# A helical minibinder against a CBS domain protein

The starting design was a 63-residue minibinder, two helices joined by an acidic loop, modelled against a CBS domain-containing protein from Gammaproteobacteria.

Target sequence: MKVEDIMSSNVTCINMDERLITVRALFIKHKFHHLMVVNNNNELVAVISERDYFKATNSNQELPTANDKDLAMLNKRVHQIVSKKLVAIQQLSSFGEAIKIFHDTGVSCLPVINSQNKPVGILTWRDIVKWLYNKVSIPKT

Starting design: MSEEVTIKILMKLMKRFMKEAKEEEEEYEEDGLSPEEYIEMAEYVEPKFEKILKEFEEKRRKQ

A model of the two together, with the target as the first chain:
């Protein structure tokens, strides 16, 4: 069983030099909850979750009372707010290896890359649960 | 890593993820399913894996 068999391949990328106002617009406009952060060679450098984005930024950014600090945050670039602790897994890695990484690192999601370090998917607990549910709910005839 | 150890770790992870999902109070859907529905799916899966673990333990006791 390989990670690519379980992962969600519906990922959206943003360049690490993009501004947070662009990131905010993407999360508001679309139904995805994670963005893959890439460099100019399309190599993965980070992942941003919708929750982590809104926790890291001022919640007053849309309010009429937004102050200059709230607006200045939206002008910051993605690389200025992301952690340098990237934990990722290869698409051909085993499911057992993914489970070990989740356990050892405590991360909530696991970006998936190919052999050229380019993002190809994401693995979350929802992906794991959905896959396991389908396996145990389908009769083994 | 043995299949038994992998299943034990997986069950611990599922409990951690369900706790985190409840504490975050997220209401967004994914693939047309709510966070609560994913939690229900995890709760359905858990006893199936518990049974598998019991079977491993019984084999070991018979050896």
């Amino acid at each position: 069983m390989k990670v690519e068999d379980i992962m969600s391949s519906n990922v959206t990328c943003i360049n690490m030099d993009e501004r947070l106002i662009t990131v905010r617009a993407l999360f508001i406009k679309h139904k995805f909850h994670h963005l893959m952060v890439v460099n100019n060679n399309n190599e993965l450098v980070a992942v941003i979750s919708e929750r982590d984005y809104f926790k890291a930024t001022n919640s007053n950014q849309e309010l009429p009372t937004a102050n200059d600090k709230d607006l200045a945050m939206l002008n910051k670039r993605v690389h200025q707010i992301v952690s340098k602790k990237l934990v990722a897994i290869q698409q051909l890695s085993s499911f057992g290896e993914a489970i070990k990484i989740f356990h050892d690192t405590g991360v909530s999601c696991l970006p998936v890359i190919n052999s050229q370090n380019k993002p190809v998917g994401i693995l979350t607990w929802r992906d794991i649960v959905k896959w396991l549910y389908n396996k145990v709910s389908i009769p083994k005839t | 890593m043995s299949e038994e150890v992998t299943i034990k770790i997986l069950m611990k992870l599922m409990k951690r993820f369900m706790k985190e999902a409840k504490e975050e109070e997220e209401e967004y859907e994914e693939d047309g399913l709510s966070p609560e529905e994913y939690i229900e799916m995890a709760e359905y899966v858990e006893p199936k894996f518990e049974k598998i673990l019991k079977e491993f333990e019984e084999k070991r006791r018979k050896q």

The binder's first helix lay along the target's Ile99, Phe102, His103 and Trp125. Its second followed the target helix bearing Val129, Leu132, Tyr133 and Val136, while the loop offered negative charges to the target's Arg126 and Lys130. However plausible they seem, all structures and binding effects here were computed, not measured.

## The loop between the helices

Candidate 1, E26P+E30P+Y38M, was predicted to be a large regression from the starting design. The binder's Glu26 had formed a salt bridge with the target's Arg126, which binder residues Glu30 and Tyr38 also touched. The variant could not be placed reliably, so its contacts were unknown. Lost charge, a stiffer loop or the missing aromatic ring could each have contributed.

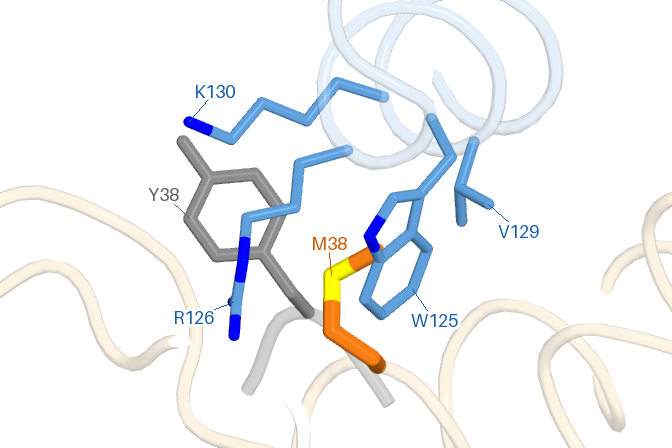
Y38M beside the target's Trp125, Arg126, Val129 and Lys130, with the old side chain gray, the new one orange and target residues blue. The close-ups each come from a single predicted structure, whose polar contacts are dashed; the text goes by what most predictions agree on, which may be fewer bonds.

My read on candidate 2, E30P alone, was a probable loss in affinity. Proline left the target's Arg126 and Asp127 and only grazed its Lys31. The binder's Glu29 picked up a salt bridge to Arg126, but its Tyr28 and Pro35 lost their contacts. In this setting, the rearranged loop seemed to cost more than was saved by removing a negative charge near Asp127.

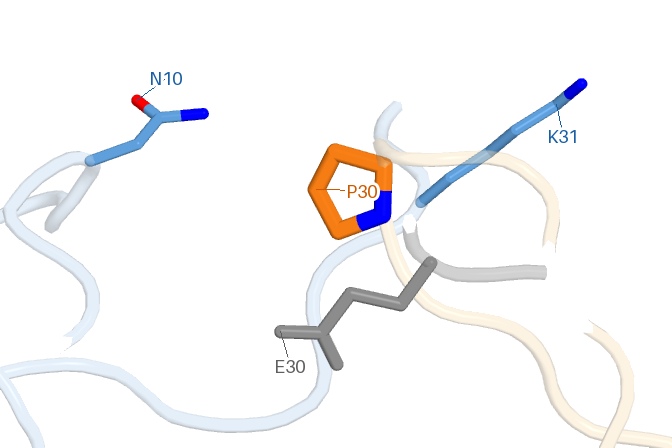
E30P near the target's Asn10 and Lys31, with the old binder laid onto the new pose.

Per the model, candidate 3, E26T+E30P+D31Q, severely impaired recognition of the target. No trustworthy pose emerged. The edits removed acidic side chains that had paired with the target's Arg126 and Lys130, a plausible cost, though their effects could not be separated. The starting design remained the current lead.

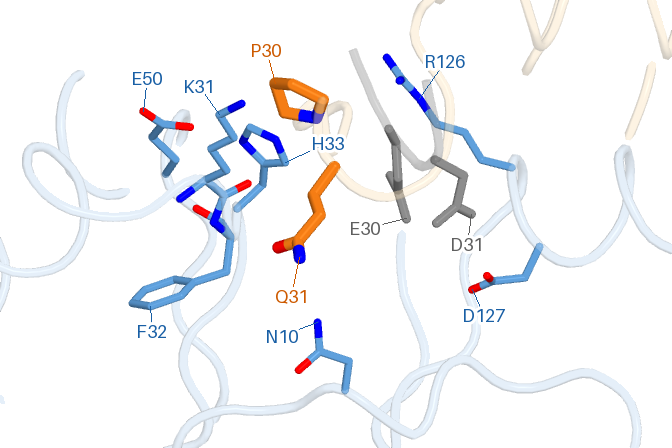
D31Q and E30P laid onto the earlier design's pose, near target residues including Lys31, His33, Arg126 and Asp127.

## The helical faces

Candidate 4, M1T+L13V+I39M, brought no predicted change from the current lead and was not kept. The binder's first residue let go of the target's Gly96, and position 39 stayed marginal. The shorter Val13 no longer reached the target's Ile99 but held its Phe102 and His103. New contacts from the binder's Lys12, Arg16 and Phe17 may have compensated.

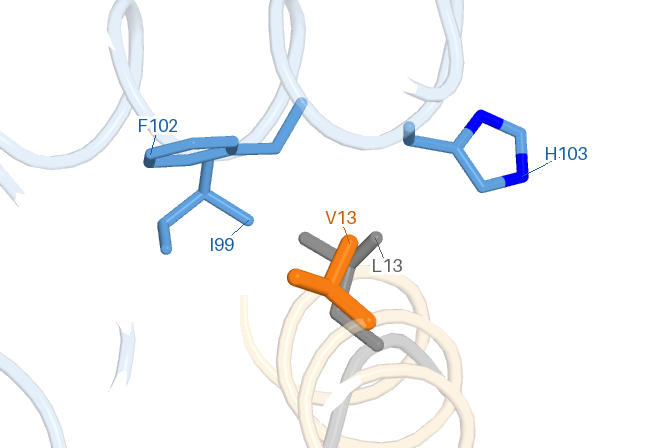
L13V with the target's Ile99, Phe102 and His103.

For candidate 5, A42L+Y44Q+V45T, the calculation pointed to a gain in affinity. The binder's Leu42 brought more hydrophobic bulk to the target's Val129. Gln44 gave up the target's Val136 but hydrogen-bonded to its Tyr133, while Thr45 shifted from Tyr133 to Val136 and kept Leu132. Other contacts moved too, with the binder's Met14 reaching Leu132 and its Glu30 leaving Arg126. The helices may have seated better, but no single edit could take the credit. This became the current lead.

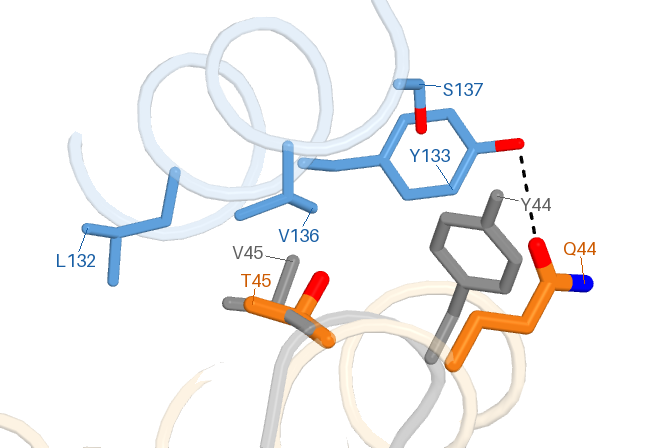
V45T and Y44Q beside the target's Leu132, Tyr133, Val136 and Ser137.

Candidate 6, E20I, enhanced recognition in the model. The binder's Glu20 had both touched and hydrogen-bonded to the target's Trp125, and isoleucine kept only the nonpolar contact. A hydrocarbon side chain probably suited the broad indole ring better than a carboxylate, which is costly to pull out of water. The edit was carried forward.

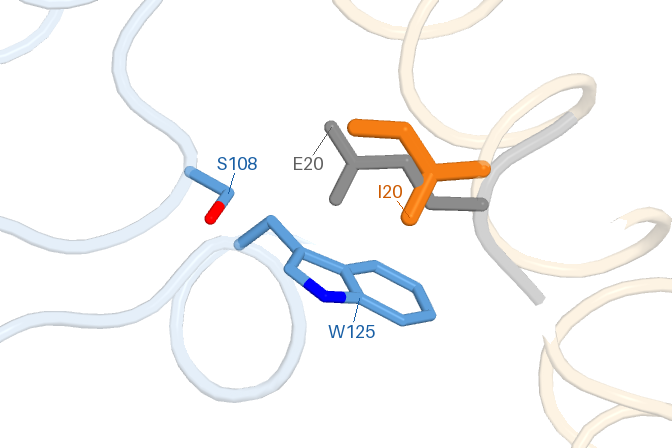
E20I beside the target's Ser108 and Trp125.

Candidate 7, L10M+K48R+F49L, was a computed regression from the current lead. The binder's Met10 kept the target's Ile99 and Leu132 but missed Phe95, and Arg48 reproduced lysine's contacts with the target's Val136. Leu49 lost Leu132 and scarcely reached Val136, both of which phenylalanine had covered. Thinner coverage of this hydrophobic patch was a likely cause.

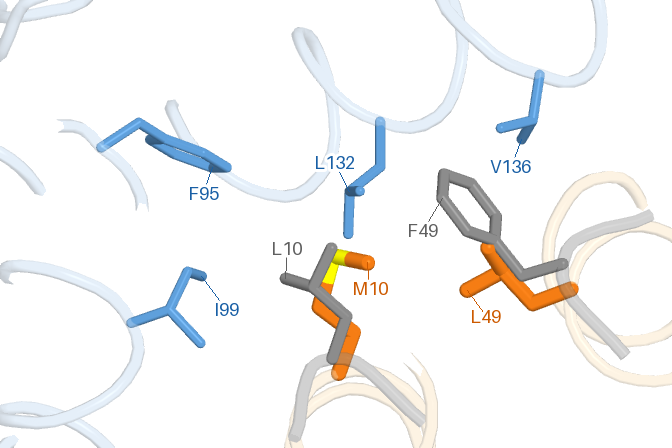
L10M and F49L with the target's Phe95, Ile99, Leu132 and Val136.

I read candidate 8, L13G, as a large predicted loss in affinity. The binder's Leu13 had nestled among the target's Ile99, Phe102 and His103, and with glycine the model found no dependable arrangement. Glycine both removes the side chain and destabilizes helices. Since valine had been tolerated in candidate 4, the site seemed to need some hydrophobic bulk, though not necessarily leucine.

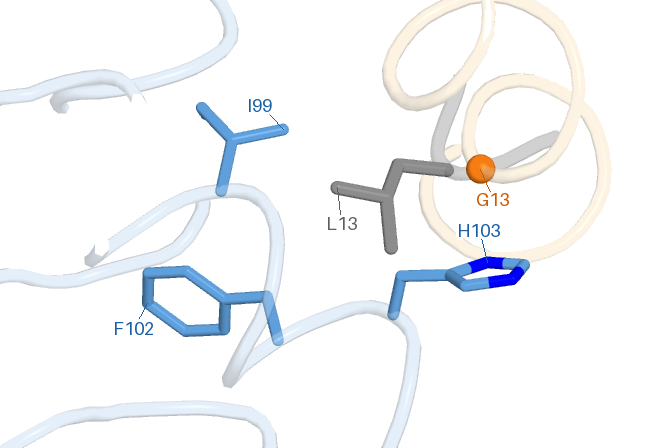
L13G with the target's Ile99, Phe102 and His103.

According to the model, candidate 9, T6L+I9M+Q44F, strengthened recognition. The binder's Leu6 met the target's Ile99 with a wholly nonpolar side chain in place of threonine. Met9 kept Ile99 and His103 and extended to the target's Lys100. Phe44, where glutamine had touched only the target's Tyr133, spanned Tyr133, Val136 and Ser137. Broader hydrophobic coverage plausibly explained the joint gain, and all three edits entered the current lead.

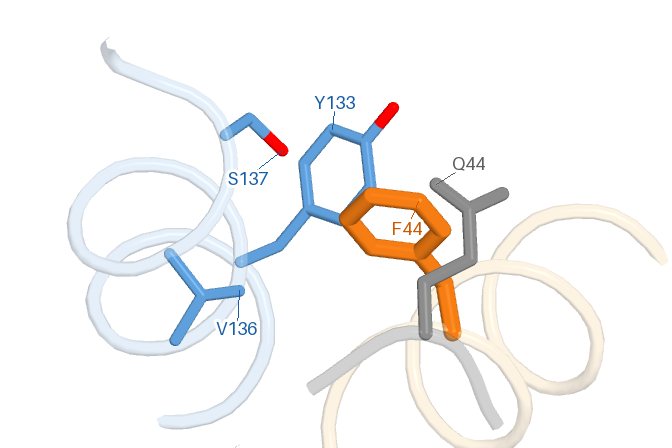
Q44F against the target's Tyr133, Val136 and Ser137.

## The loop and its flanking helices

Candidate 10, E29G+E30P+K48R, was predicted to match the current lead and was set aside. Glycine gave up the binder's Glu29 salt bridge to the target's Arg126 and its hydrogen bond to His33. However, Pro30 now rested against His33, and the binder's Tyr28 formed a backbone hydrogen bond to it. Arg48 stayed on the target's Val136. Proline's effect thus appeared to depend on context, and a flexible glycine next door may have accommodated it.

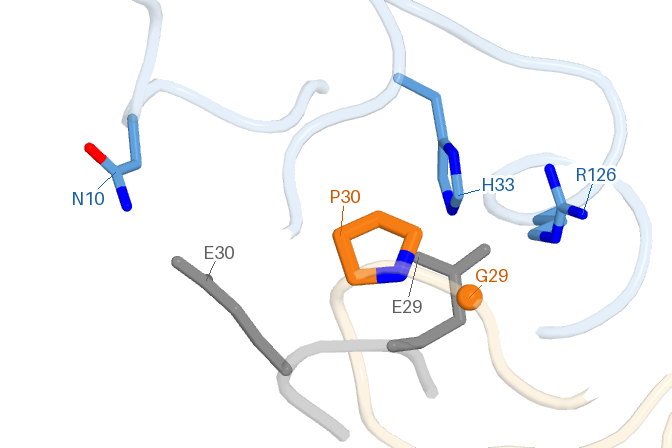
E30P and E29G near the target's Asn10, His33 and Arg126.

My read on candidate 11, L10M alone, was probably no real difference in predicted affinity, and the current lead stood. Methionine, similar in size and character to leucine, touched the same target residues: Phe95, Ile99 and Leu132. With K48R also tolerated in candidate 10, F49L became the main suspect in candidate 7, although it was never tested alone.

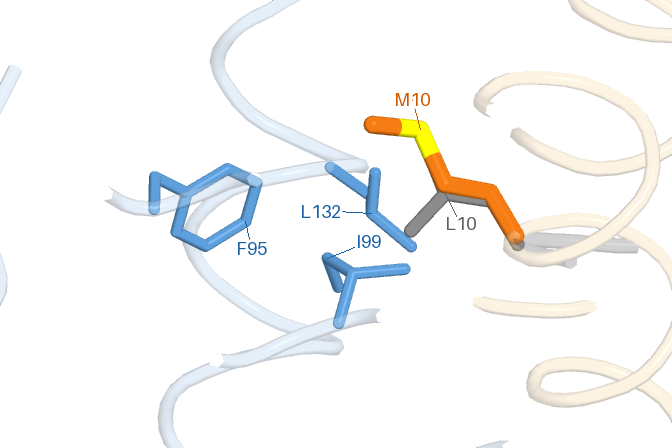
L10M with the target's Phe95, Ile99 and Leu132.

In the model, candidate 12, L6S+M9Q+L42R, greatly weakened recognition, leaving no credible pose. The binder's Leu6 and Met9 had covered the target's Ile99, and its Leu42 had covered Val129. Polar or charged replacements cannot make up for shed water against such nonpolar partners, which probably explained the loss, though each edit's share was unknown.

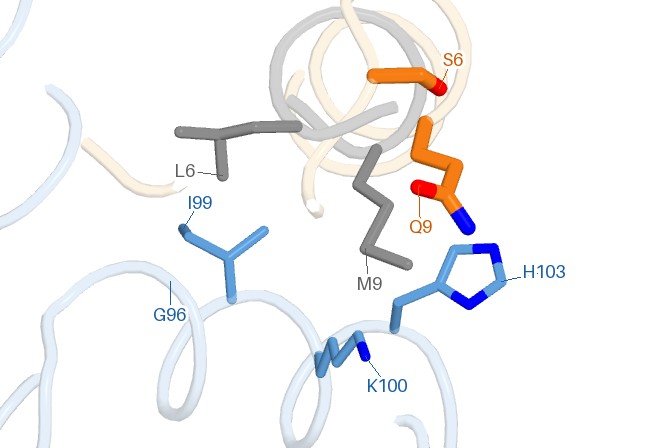
M9Q and L6S near the target's Gly96, Ile99, Lys100 and His103.

Candidate 13, E27D+E30A+D31M, was a large computed regression, and its placement was too uncertain to read. The binder's Glu27 and Glu30 had made no lasting target contact, whereas its Asp31 had paired with the target's Lys130. Losing that salt bridge was the obvious suspect, echoing candidate 3, but a change in loop shape could also have been responsible.

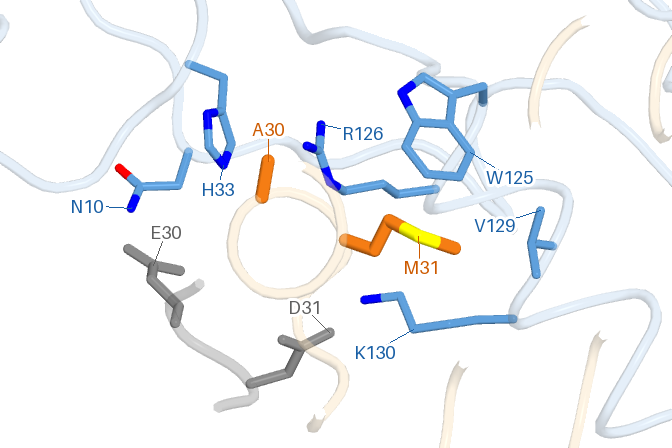
E30A and D31M laid onto the earlier design's pose, near target residues including His33, Arg126 and Lys130.

For candidate 14, E23K, I saw no real difference in expected affinity, and it was not adopted. The binder's Glu23 had only brushed the target's Arg51, and lysine found no stable partner, so this peripheral site seemed indifferent to charge. The binder's Glu29 also lost its salt bridge to the target's Arg126 at no evident cost.

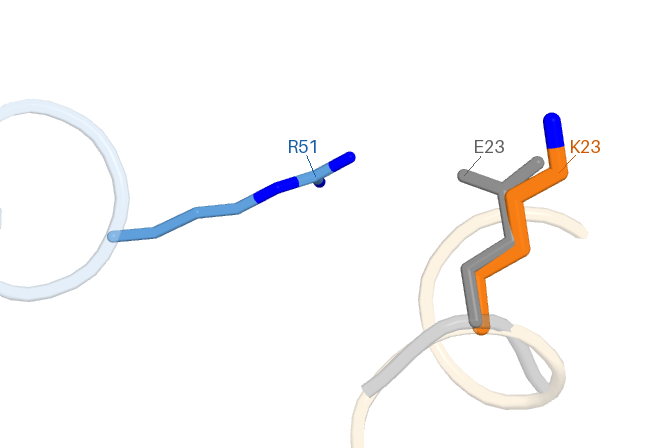
E23K near the target's Arg51.

Per the model, candidate 15, Y38R, impaired recognition. The binder's Tyr38 had spanned the target's Trp125, Arg126, Val129 and Lys130. Arginine kept only Trp125 and Arg126 and set a positive charge beside the latter, while the binder's Asp31 lost its salt bridge to Lys130. Repulsion and reduced coverage probably acted together.

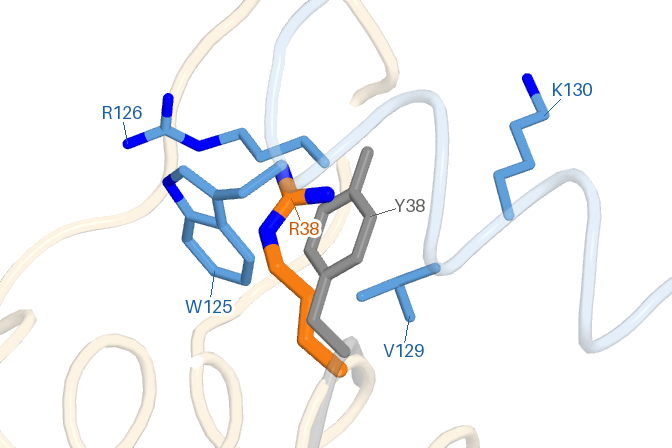
Y38R with the target's Trp125, Arg126, Val129 and Lys130.

Candidate 16, E24V+Y28V+E29M, came out level with the current lead in the prediction and was not kept. The binder's Glu24 and Glu29 had both formed salt bridges to the target's Arg126. Met29 still lay against that arginine, Val24 skimmed the target's Trp125, and Val28 lost tyrosine's faint contacts. These salt bridges seemed dispensable, perhaps because exposed ion pairs gain little over contact with water.

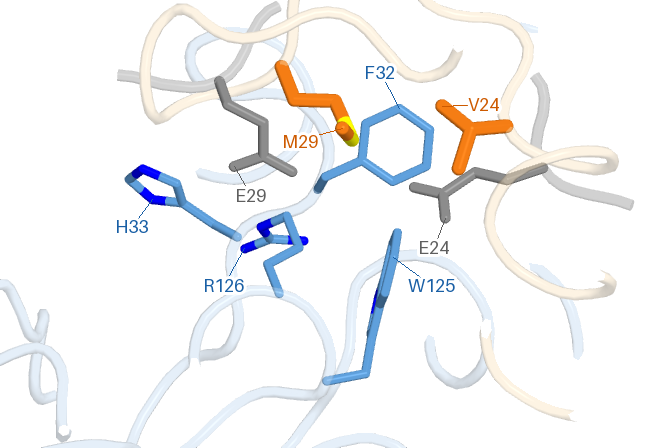
E29M and E24V near the target's Phe32, His33, Trp125 and Arg126.

I read candidate 17, T45A, as making no real difference to predicted affinity. Alanine kept the target's Leu132 but lost Val136, while the binder's Phe49 gained contact with the target's Lys135. A small side chain apparently sufficed, and the current lead was retained.

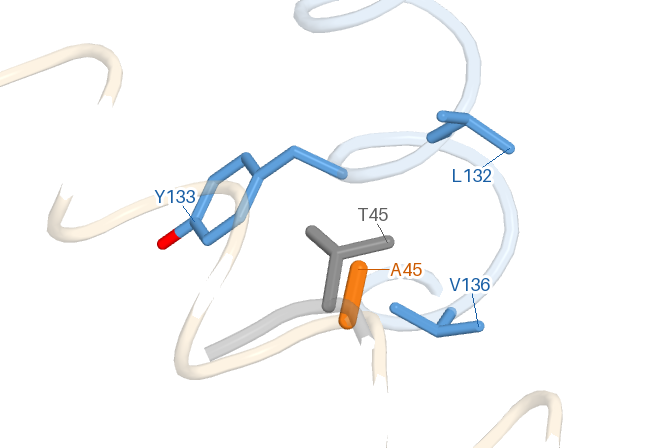
T45A with the target's Leu132, Tyr133 and Val136.

## The whole interface

The best design was candidate 9, which carried T6L+I9M+E20I+A42L+Y44F+V45T relative to the start. It was predicted to bind far better than the starting design, with a confidently modelled interface.

Final design: MSEEVLIKMLMKLMKRFMKIAKEEEEEYEEDGLSPEEYIEMLEFTEPKFEKILKEFEEKRRKQ

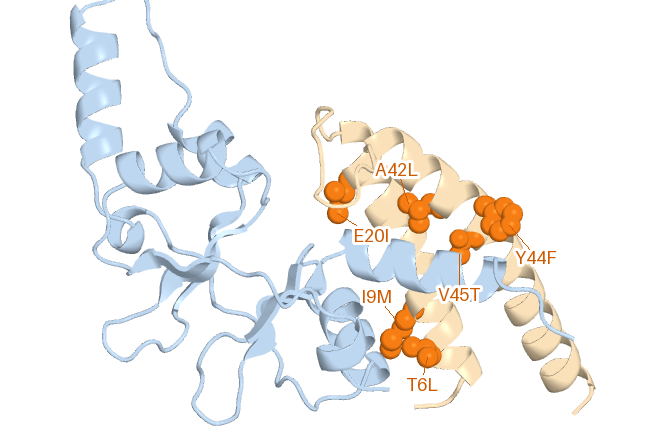
The final complex, with the target pale blue, the binder pale orange and side chains that differ from the start as orange spheres.

The predictions favored broad hydrophobic coverage from both binder helices. On the first, that meant nonpolar side chains at 6, 9, 10 and 13 around the target's Ile99 and its neighbors, with leucine or methionine serving equally at 10. The target's Trp125 was met by the binder's Phe17 and preferred isoleucine to glutamate at 20.

On the second helix, the favored design placed Tyr38 across the target's Trp125, Arg126, Val129 and Lys130, Leu42 on Val129, Phe44 on Tyr133 and Val136, and Phe49 on Leu132 and Val136. Support for the last three came only from combined edits. Binder positions 23, 45 and 48 tolerated the alternatives tried.

In the loop, the predictions favored keeping the binder's Asp31 opposite the target's Lys130, and perhaps Glu26, though neither was edited alone. The salt bridges from Glu24 and Glu29 appeared optional. The changes to avoid were glycine at 13, arginine at 38, polar replacements at 6, 9 and 42 together, probably a smaller side chain at 49, and proline at 30 in an otherwise unchanged loop.